# Mutating an antibody Fv against ThiS

The target is a ThiS family sulphur transfer protein from Thermococci.

Target sequence: MSRMIRVKVLGRGIEKEVEWKRGMKVADVLREVGFNTESAIARVNGKVVLEDDPVGDGDYVEVIPVVSGG

Starting Fv, numbered sequentially along each chain: VH: QVQLQESGPGLVKPSETLSLTCAVSGYSISSANASGWIRQPPGKGLEWIGSINRRGSTDYNPSLKSRVTISVDTSKNQFSLKLSSVTAADTAVYYCAGADRFSNDFHNWGQGTLVTVSS VL: QSVLTQPPSVSAAPGQKVTISCSGSSSDIELFGASWYQQLPGTAPKLLIYDDNKRPSGIPDRFSGSKSGTSATLGITGLQTGDEADYYCGTHPIFGNLVFGGGTKLEIK

All structures and binding effects here are model predictions, and experiments might show something different.

## CDR-H1 and the surroundings of target Arg43

The first trial, heavy-chain S57A + light-chain F32W, is predicted to be strongly deleterious. Originally, heavy-chain Ser57 grazes target Lys47, while light-chain Phe32 rests against target Arg43 and Ile64. The mutant cannot be placed reliably on the target. Tryptophan may be too bulky here, but the two effects cannot be separated. The starting design remains the running best.

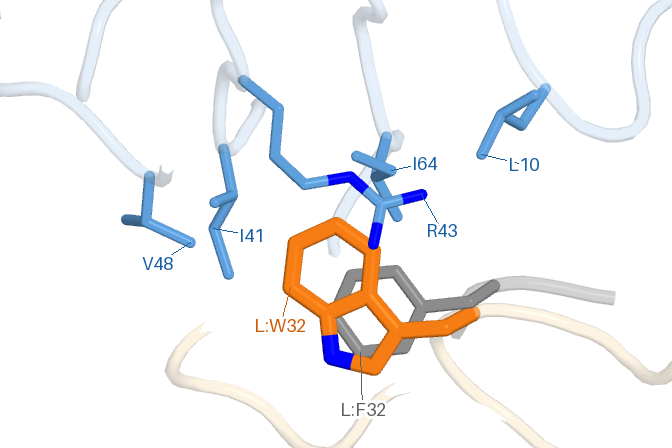
Light-chain F32W with target Leu10, Arg43 and Ile64, showing the old side chain in gray, the new one in orange and target residues in blue. Here and below, any dashes link polar atoms that lie close in one sampled model; the text counts only contacts that most of the models share.

Light-chain H92A scores below the running best. Both side chains only brush target Arg43, but heavy-chain Asn104 loses its packing against target Tyr60, as does light-chain Asp51 against target Lys8. The histidine may help hold neighboring loops in place, and it stays.

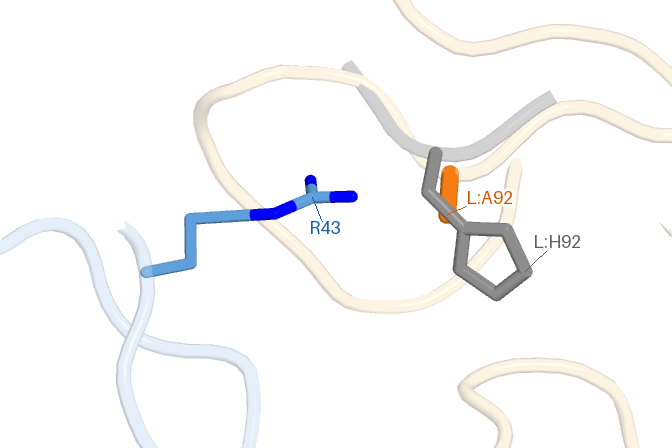
Light-chain H92A beside target Arg43.

Heavy-chain S31E is predicted to be neutral and is not kept. Glutamate could in principle pair with target Arg6, but like serine it hardly reaches it, and no salt bridge forms.

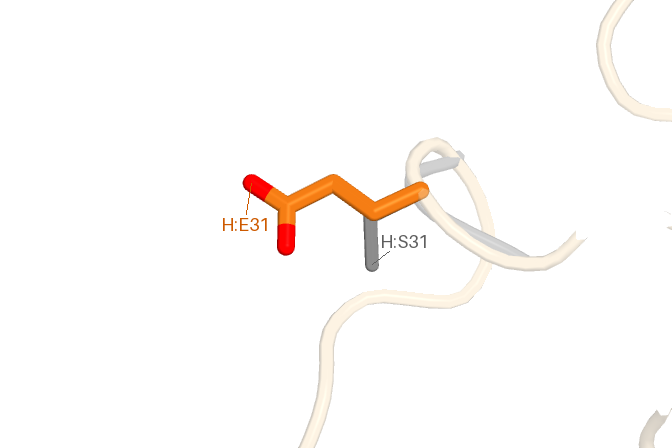
Heavy-chain S31E, with no target residue near enough to draw.

With heavy-chain A34L, the modelled interface improves. Alanine has no stable target contact and leucine only skims target Asn45, so the benefit is probably indirect, perhaps through tighter loop packing. Heavy-chain Asn33 shifts from target Arg6 and Tyr60 to Asn45. Heavy-chain Phe102 gains packing against target Tyr60, and heavy-chain Arg101 hydrogen-bonds to the backbone of target Gly58, although heavy-chain Arg54 stops packing there. This becomes the running best.

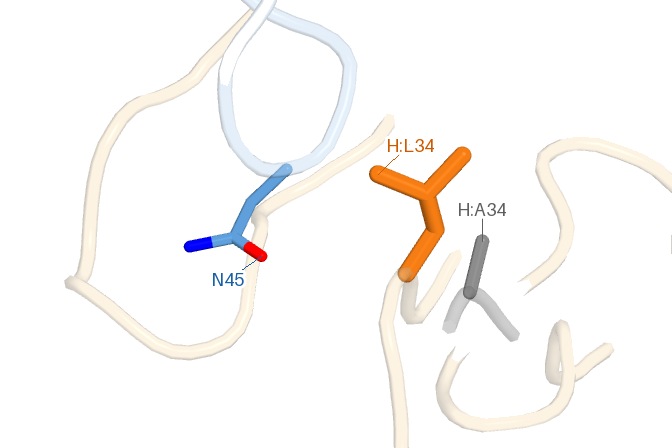
Heavy-chain A34L beside target Asn45.

## CDR-H2 and the CDR3 loops around target Gly46 to Val48

Heavy-chain D59N + R101P is predicted to be beneficial. Both mutations remove a contact: Asn59 gives up the salt bridge to target Lys47, and Pro101 loses the hydrogen bond to target Gly58. Elsewhere, heavy-chain Arg54 packs against target Gly58 again, light-chain Lys54 pairs with target Glu15, and light-chain His92 forms a backbone hydrogen bond to target Arg43. Proline may stiffen CDR-H3 usefully, though neither mutation is tested alone. Both are carried forward.

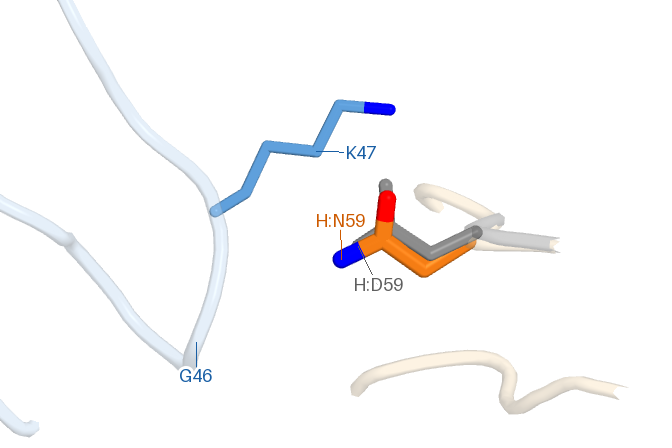
Heavy-chain D59N with target Gly46 and Lys47.

Heavy-chain D100K + light-chain G96S scores above the running best and replaces it. Heavy-chain position 100 has no lasting target contact either way, and light-chain Ser96, like the glycine, only grazes target Arg43. The gains are next door: light-chain Phe95 settles against target Val48, and light-chain Asn97 hydrogen-bonds to the target Gly46 backbone, while the salt bridge to target Glu15 disappears. Serine may steady CDR-L3, but the credit belongs to the pair.

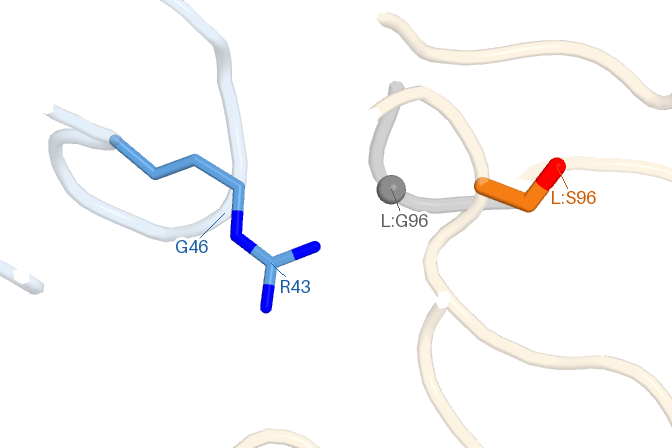
Light-chain G96S with target Arg43 and Gly46.

Light-chain F95V makes no appreciable difference to the prediction. The shorter valine loses the ring's contact with target Val48, which suggests that this contact contributes little. Phe95 stays.

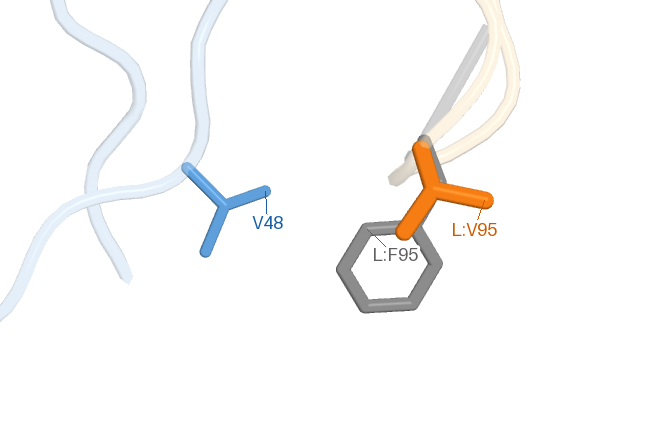
Light-chain F95V beside target Val48.

The modelled interface deteriorates sharply with heavy-chain T58K + N59F. In the running best, Thr58 makes a backbone hydrogen bond to target Lys47, and Asn59 now bonds to the target Gly46 backbone. Both bonds vanish, along with the one from light-chain Asn97 to target Gly46. Phe59 does lie against target Lys47, but its ring cannot replace a polar amide, and the new lysine may be repelled by that same target residue. The pair is dropped.

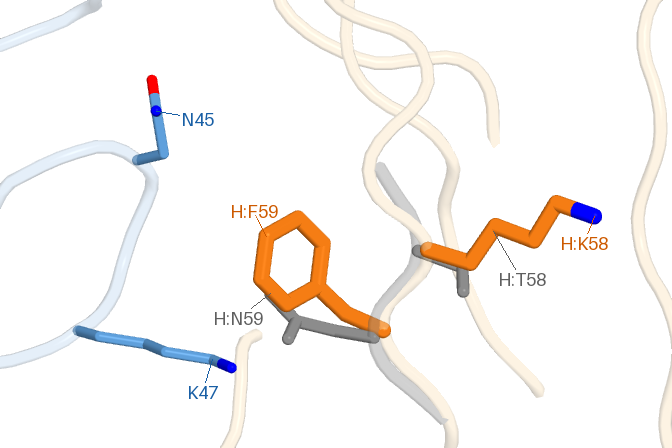
Heavy-chain T58K + N59F with target Asn45 and Lys47, the old binder laid onto the new pose.

Heavy-chain N53F + light-chain D51G scores far below the running best and is discarded. Heavy-chain Phe53 packs against target Asn45 and Lys47 but lacks the asparagine's hydrogen bond to the Asn45 backbone. Light-chain Gly51 forfeits the salt bridge to target Lys8. Heavy-chain Arg54 and Asn59 also lose bonds to the target backbone, so the ring may displace CDR-H2, although either mutation could drive the decline.

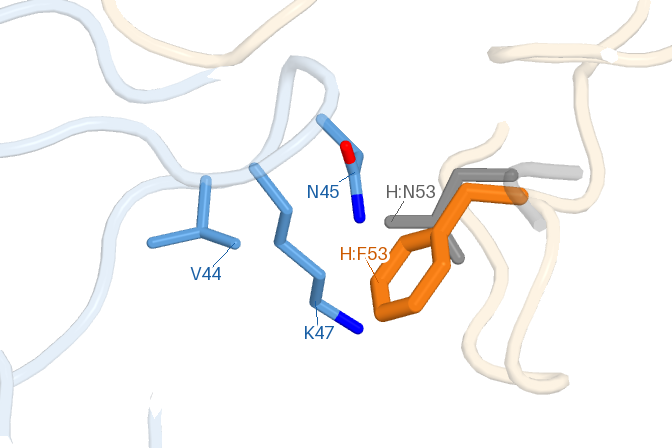
Heavy-chain N53F with target Val44, Asn45 and Lys47.

Light-chain P93D is predicted to be deleterious. Its backbone hydrogen bond to target Arg43 survives, and light-chain Ser96 gains bonds to target Arg43 and Gly46. However, light-chain His92 loses its bond to target Arg43, and light-chain Ile94 and Phe95 both leave target Val48. Proline probably maintains the loop's shape, and it is retained.

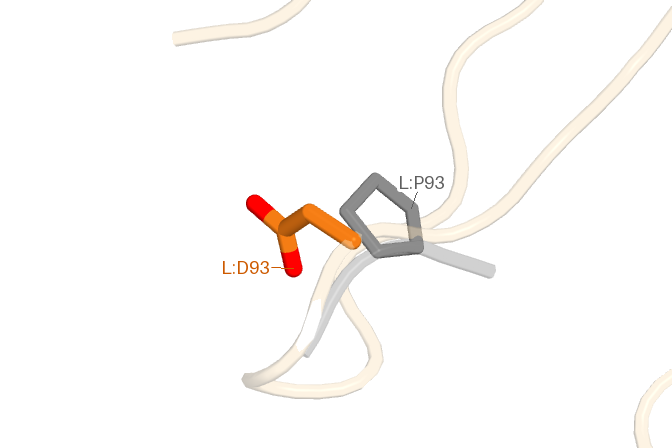
Light-chain P93D, with no target residue within drawing range.

## Target Asp59, Tyr60 and the Val48 patch

Heavy-chain R55Y + light-chain D51Y scores below the running best and is set aside. Heavy-chain Arg55 forms a salt bridge with target Asp59 and a hydrogen bond to the target Asp57 backbone, whereas Tyr55 packs against and hydrogen-bonds to Asp59 alone. Light-chain Tyr51 trades the salt bridge with target Lys8 for packing there and a hydrogen bond to target Tyr60. Together, these neutral contacts appear to be a poor exchange for two charge pairs.

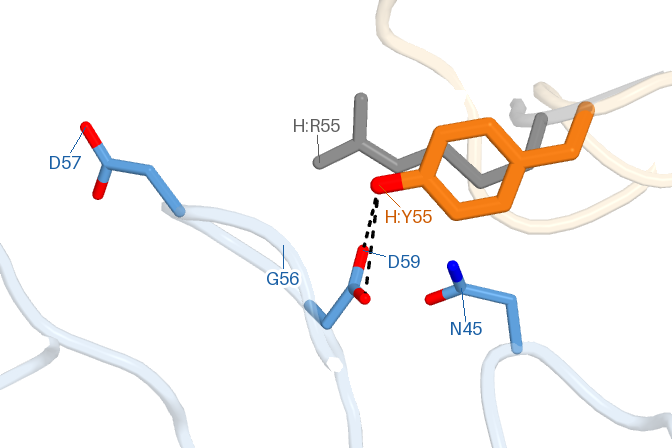
Heavy-chain R55Y with target Asn45, Asp57 and Asp59.

With heavy-chain N33Y + N59S, the modelled interface deteriorates. Tyr33 turns light contact with target Asn45 and Tyr60 into full packing and bonds to the target Gly46 backbone. Ser59, possibly too short, loses the asparagine's bond to that glycine, and heavy-chain Ser57 no longer packs against target Lys47. Either mutation could be responsible, and neither is kept.

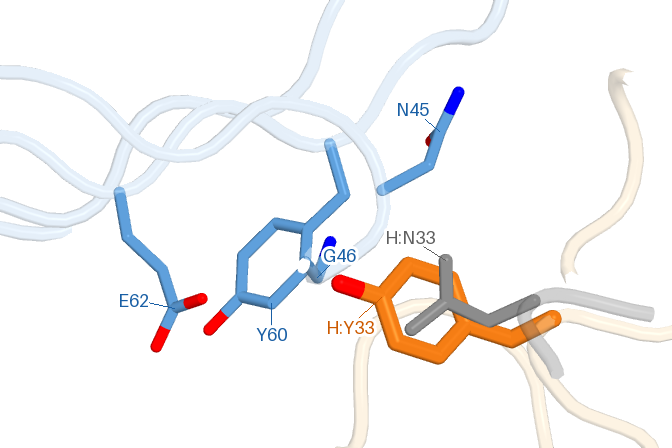
Heavy-chain N33Y with target Asn45, Gly46 and Tyr60.

Light-chain F95Y is predicted to be neutral, leaving the running best unchanged. Both rings sit against target Val48, and the added hydroxyl finds no partner on the target. Together with the valine result, this suggests a tolerant position.

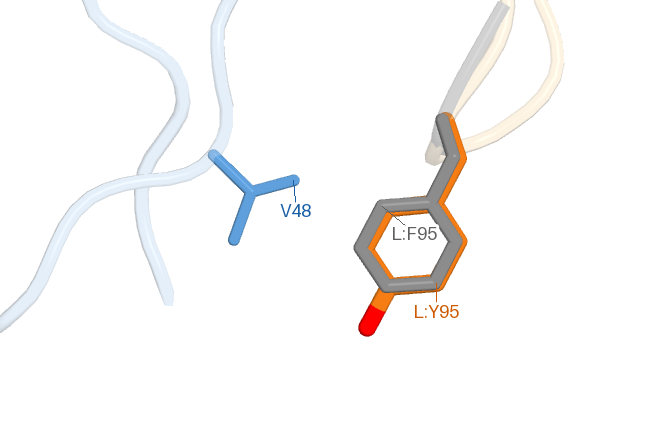
Light-chain F95Y beside target Val48.

Heavy-chain N33L + N104F is predicted to be deleterious and is not adopted. Leu33 packs more fully against target Asn45 and Tyr60, and Phe104 covers both of these plus target Gly46 and Glu62. The price is the hydrogen bond from Asn104 to target Glu62, and the salt bridge from heavy-chain Arg54 to target Asp59. The added hydrophobic bulk may cover polar groups without satisfying them.

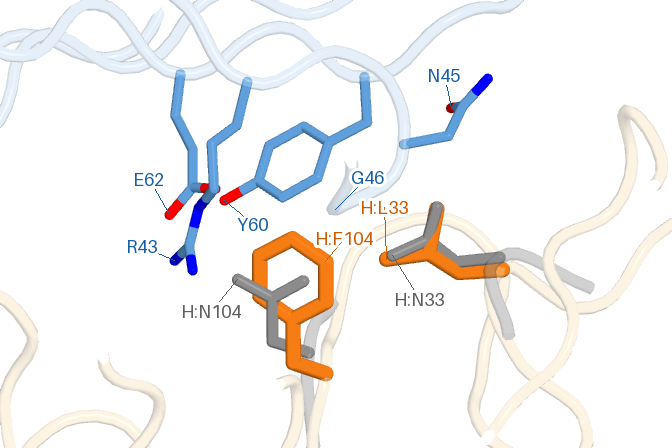
Heavy-chain N33L + N104F with target Asn45, Gly46, Tyr60 and Glu62.

Light-chain I94E scores level with the running best and is not carried forward. Glutamate loses the packing against target Val48 but keeps the contact with target Ile41 and the backbone hydrogen bond to target Arg43. That bond does not require a particular side chain, which may explain the tolerance.

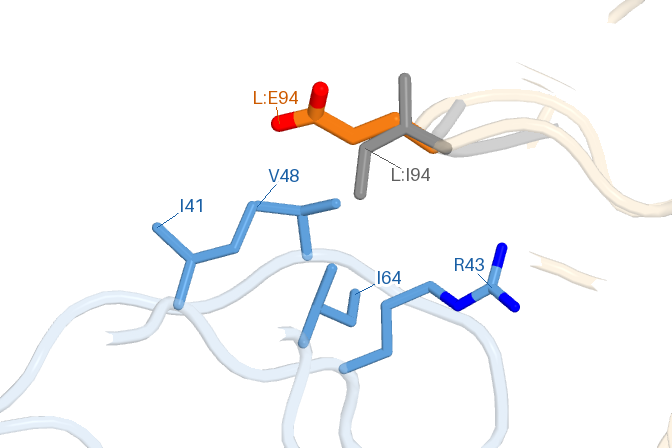
Light-chain I94E with target Ile41, Arg43 and Val48.

Heavy-chain F102V scores below the running best, so the phenylalanine stays. Both residues pack against target Arg6 and Tyr60, but valine offers less surface and no ring to lie against arginine or tyrosine, a plausible reason for the decline. Heavy-chain Arg54 also loses its salt bridge to target Asp59, while light-chain Lys54 regains one to target Glu15.

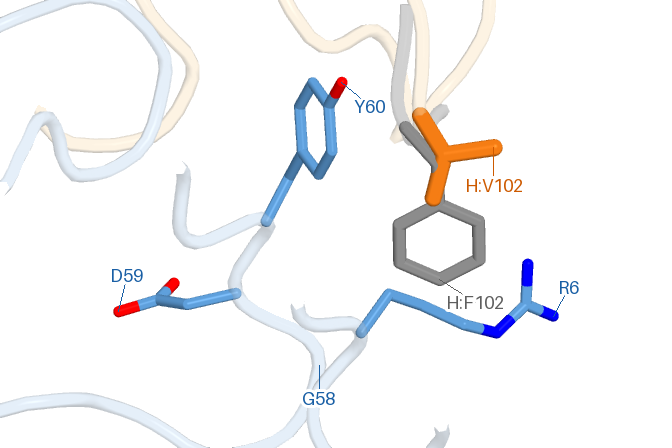
Heavy-chain F102V with target Arg6, Asp59 and Tyr60.

## The assembled interface

The best design overall carries heavy-chain A34L + D59N + D100K + R101P and light-chain G96S. It scores far above the starting Fv, and its interface is predicted with confidence.

Final sequence: VH: QVQLQESGPGLVKPSETLSLTCAVSGYSISSANLSGWIRQPPGKGLEWIGSINRRGSTNYNPSLKSRVTISVDTSKNQFSLKLSSVTAADTAVYYCAGAKPFSNDFHNWGQGTLVTVSS VL: QSVLTQPPSVSAAPGQKVTISCSGSSSDIELFGASWYQQLPGTAPKLLIYDDNKRPSGIPDRFSGSKSGTSATLGITGLQTGDEADYYCGTHPIFSNLVFGGGTKLEIK

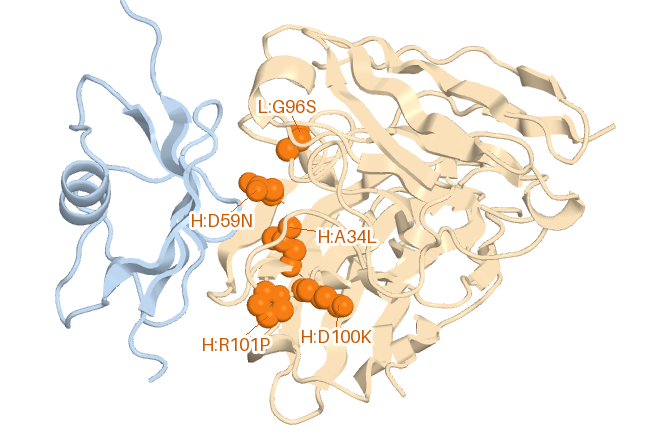
The final complex, with the target in pale blue, the binder in pale orange and the mutated side chains as orange spheres.

## What ThiS wants from a binder

The predictions favor compact polar residues along target Asn45 to Lys47, where heavy-chain Asn53, Thr58 and Asn59 and light-chain Asn97 make backbone-mediated hydrogen bonds. They also favor complementary charges, with heavy-chain Arg54 and Arg55 at target Asp59 and light-chain Asp51 at target Lys8, and a hydrogen-bonding heavy-chain Asn104 at target Glu62. Much of this evidence comes from paired mutations, so individual contributions remain uncertain.

An aromatic ring is preferred over valine at heavy-chain position 102, against target Arg6 and Tyr60. Light-chain Leu31 and Phe32 provide hydrophobic cover for target Ile64. Around target Arg43, the models favor keeping light-chain His92 and Pro93, while light-chain positions 94 and 95 tolerate the substitutions tried.

The predictions argue against trading polar contacts for bulky rings, even when packing increases. The retained mutations make few direct contacts themselves, which suggests that residues shaping the loops deserve as much attention as those touching the target.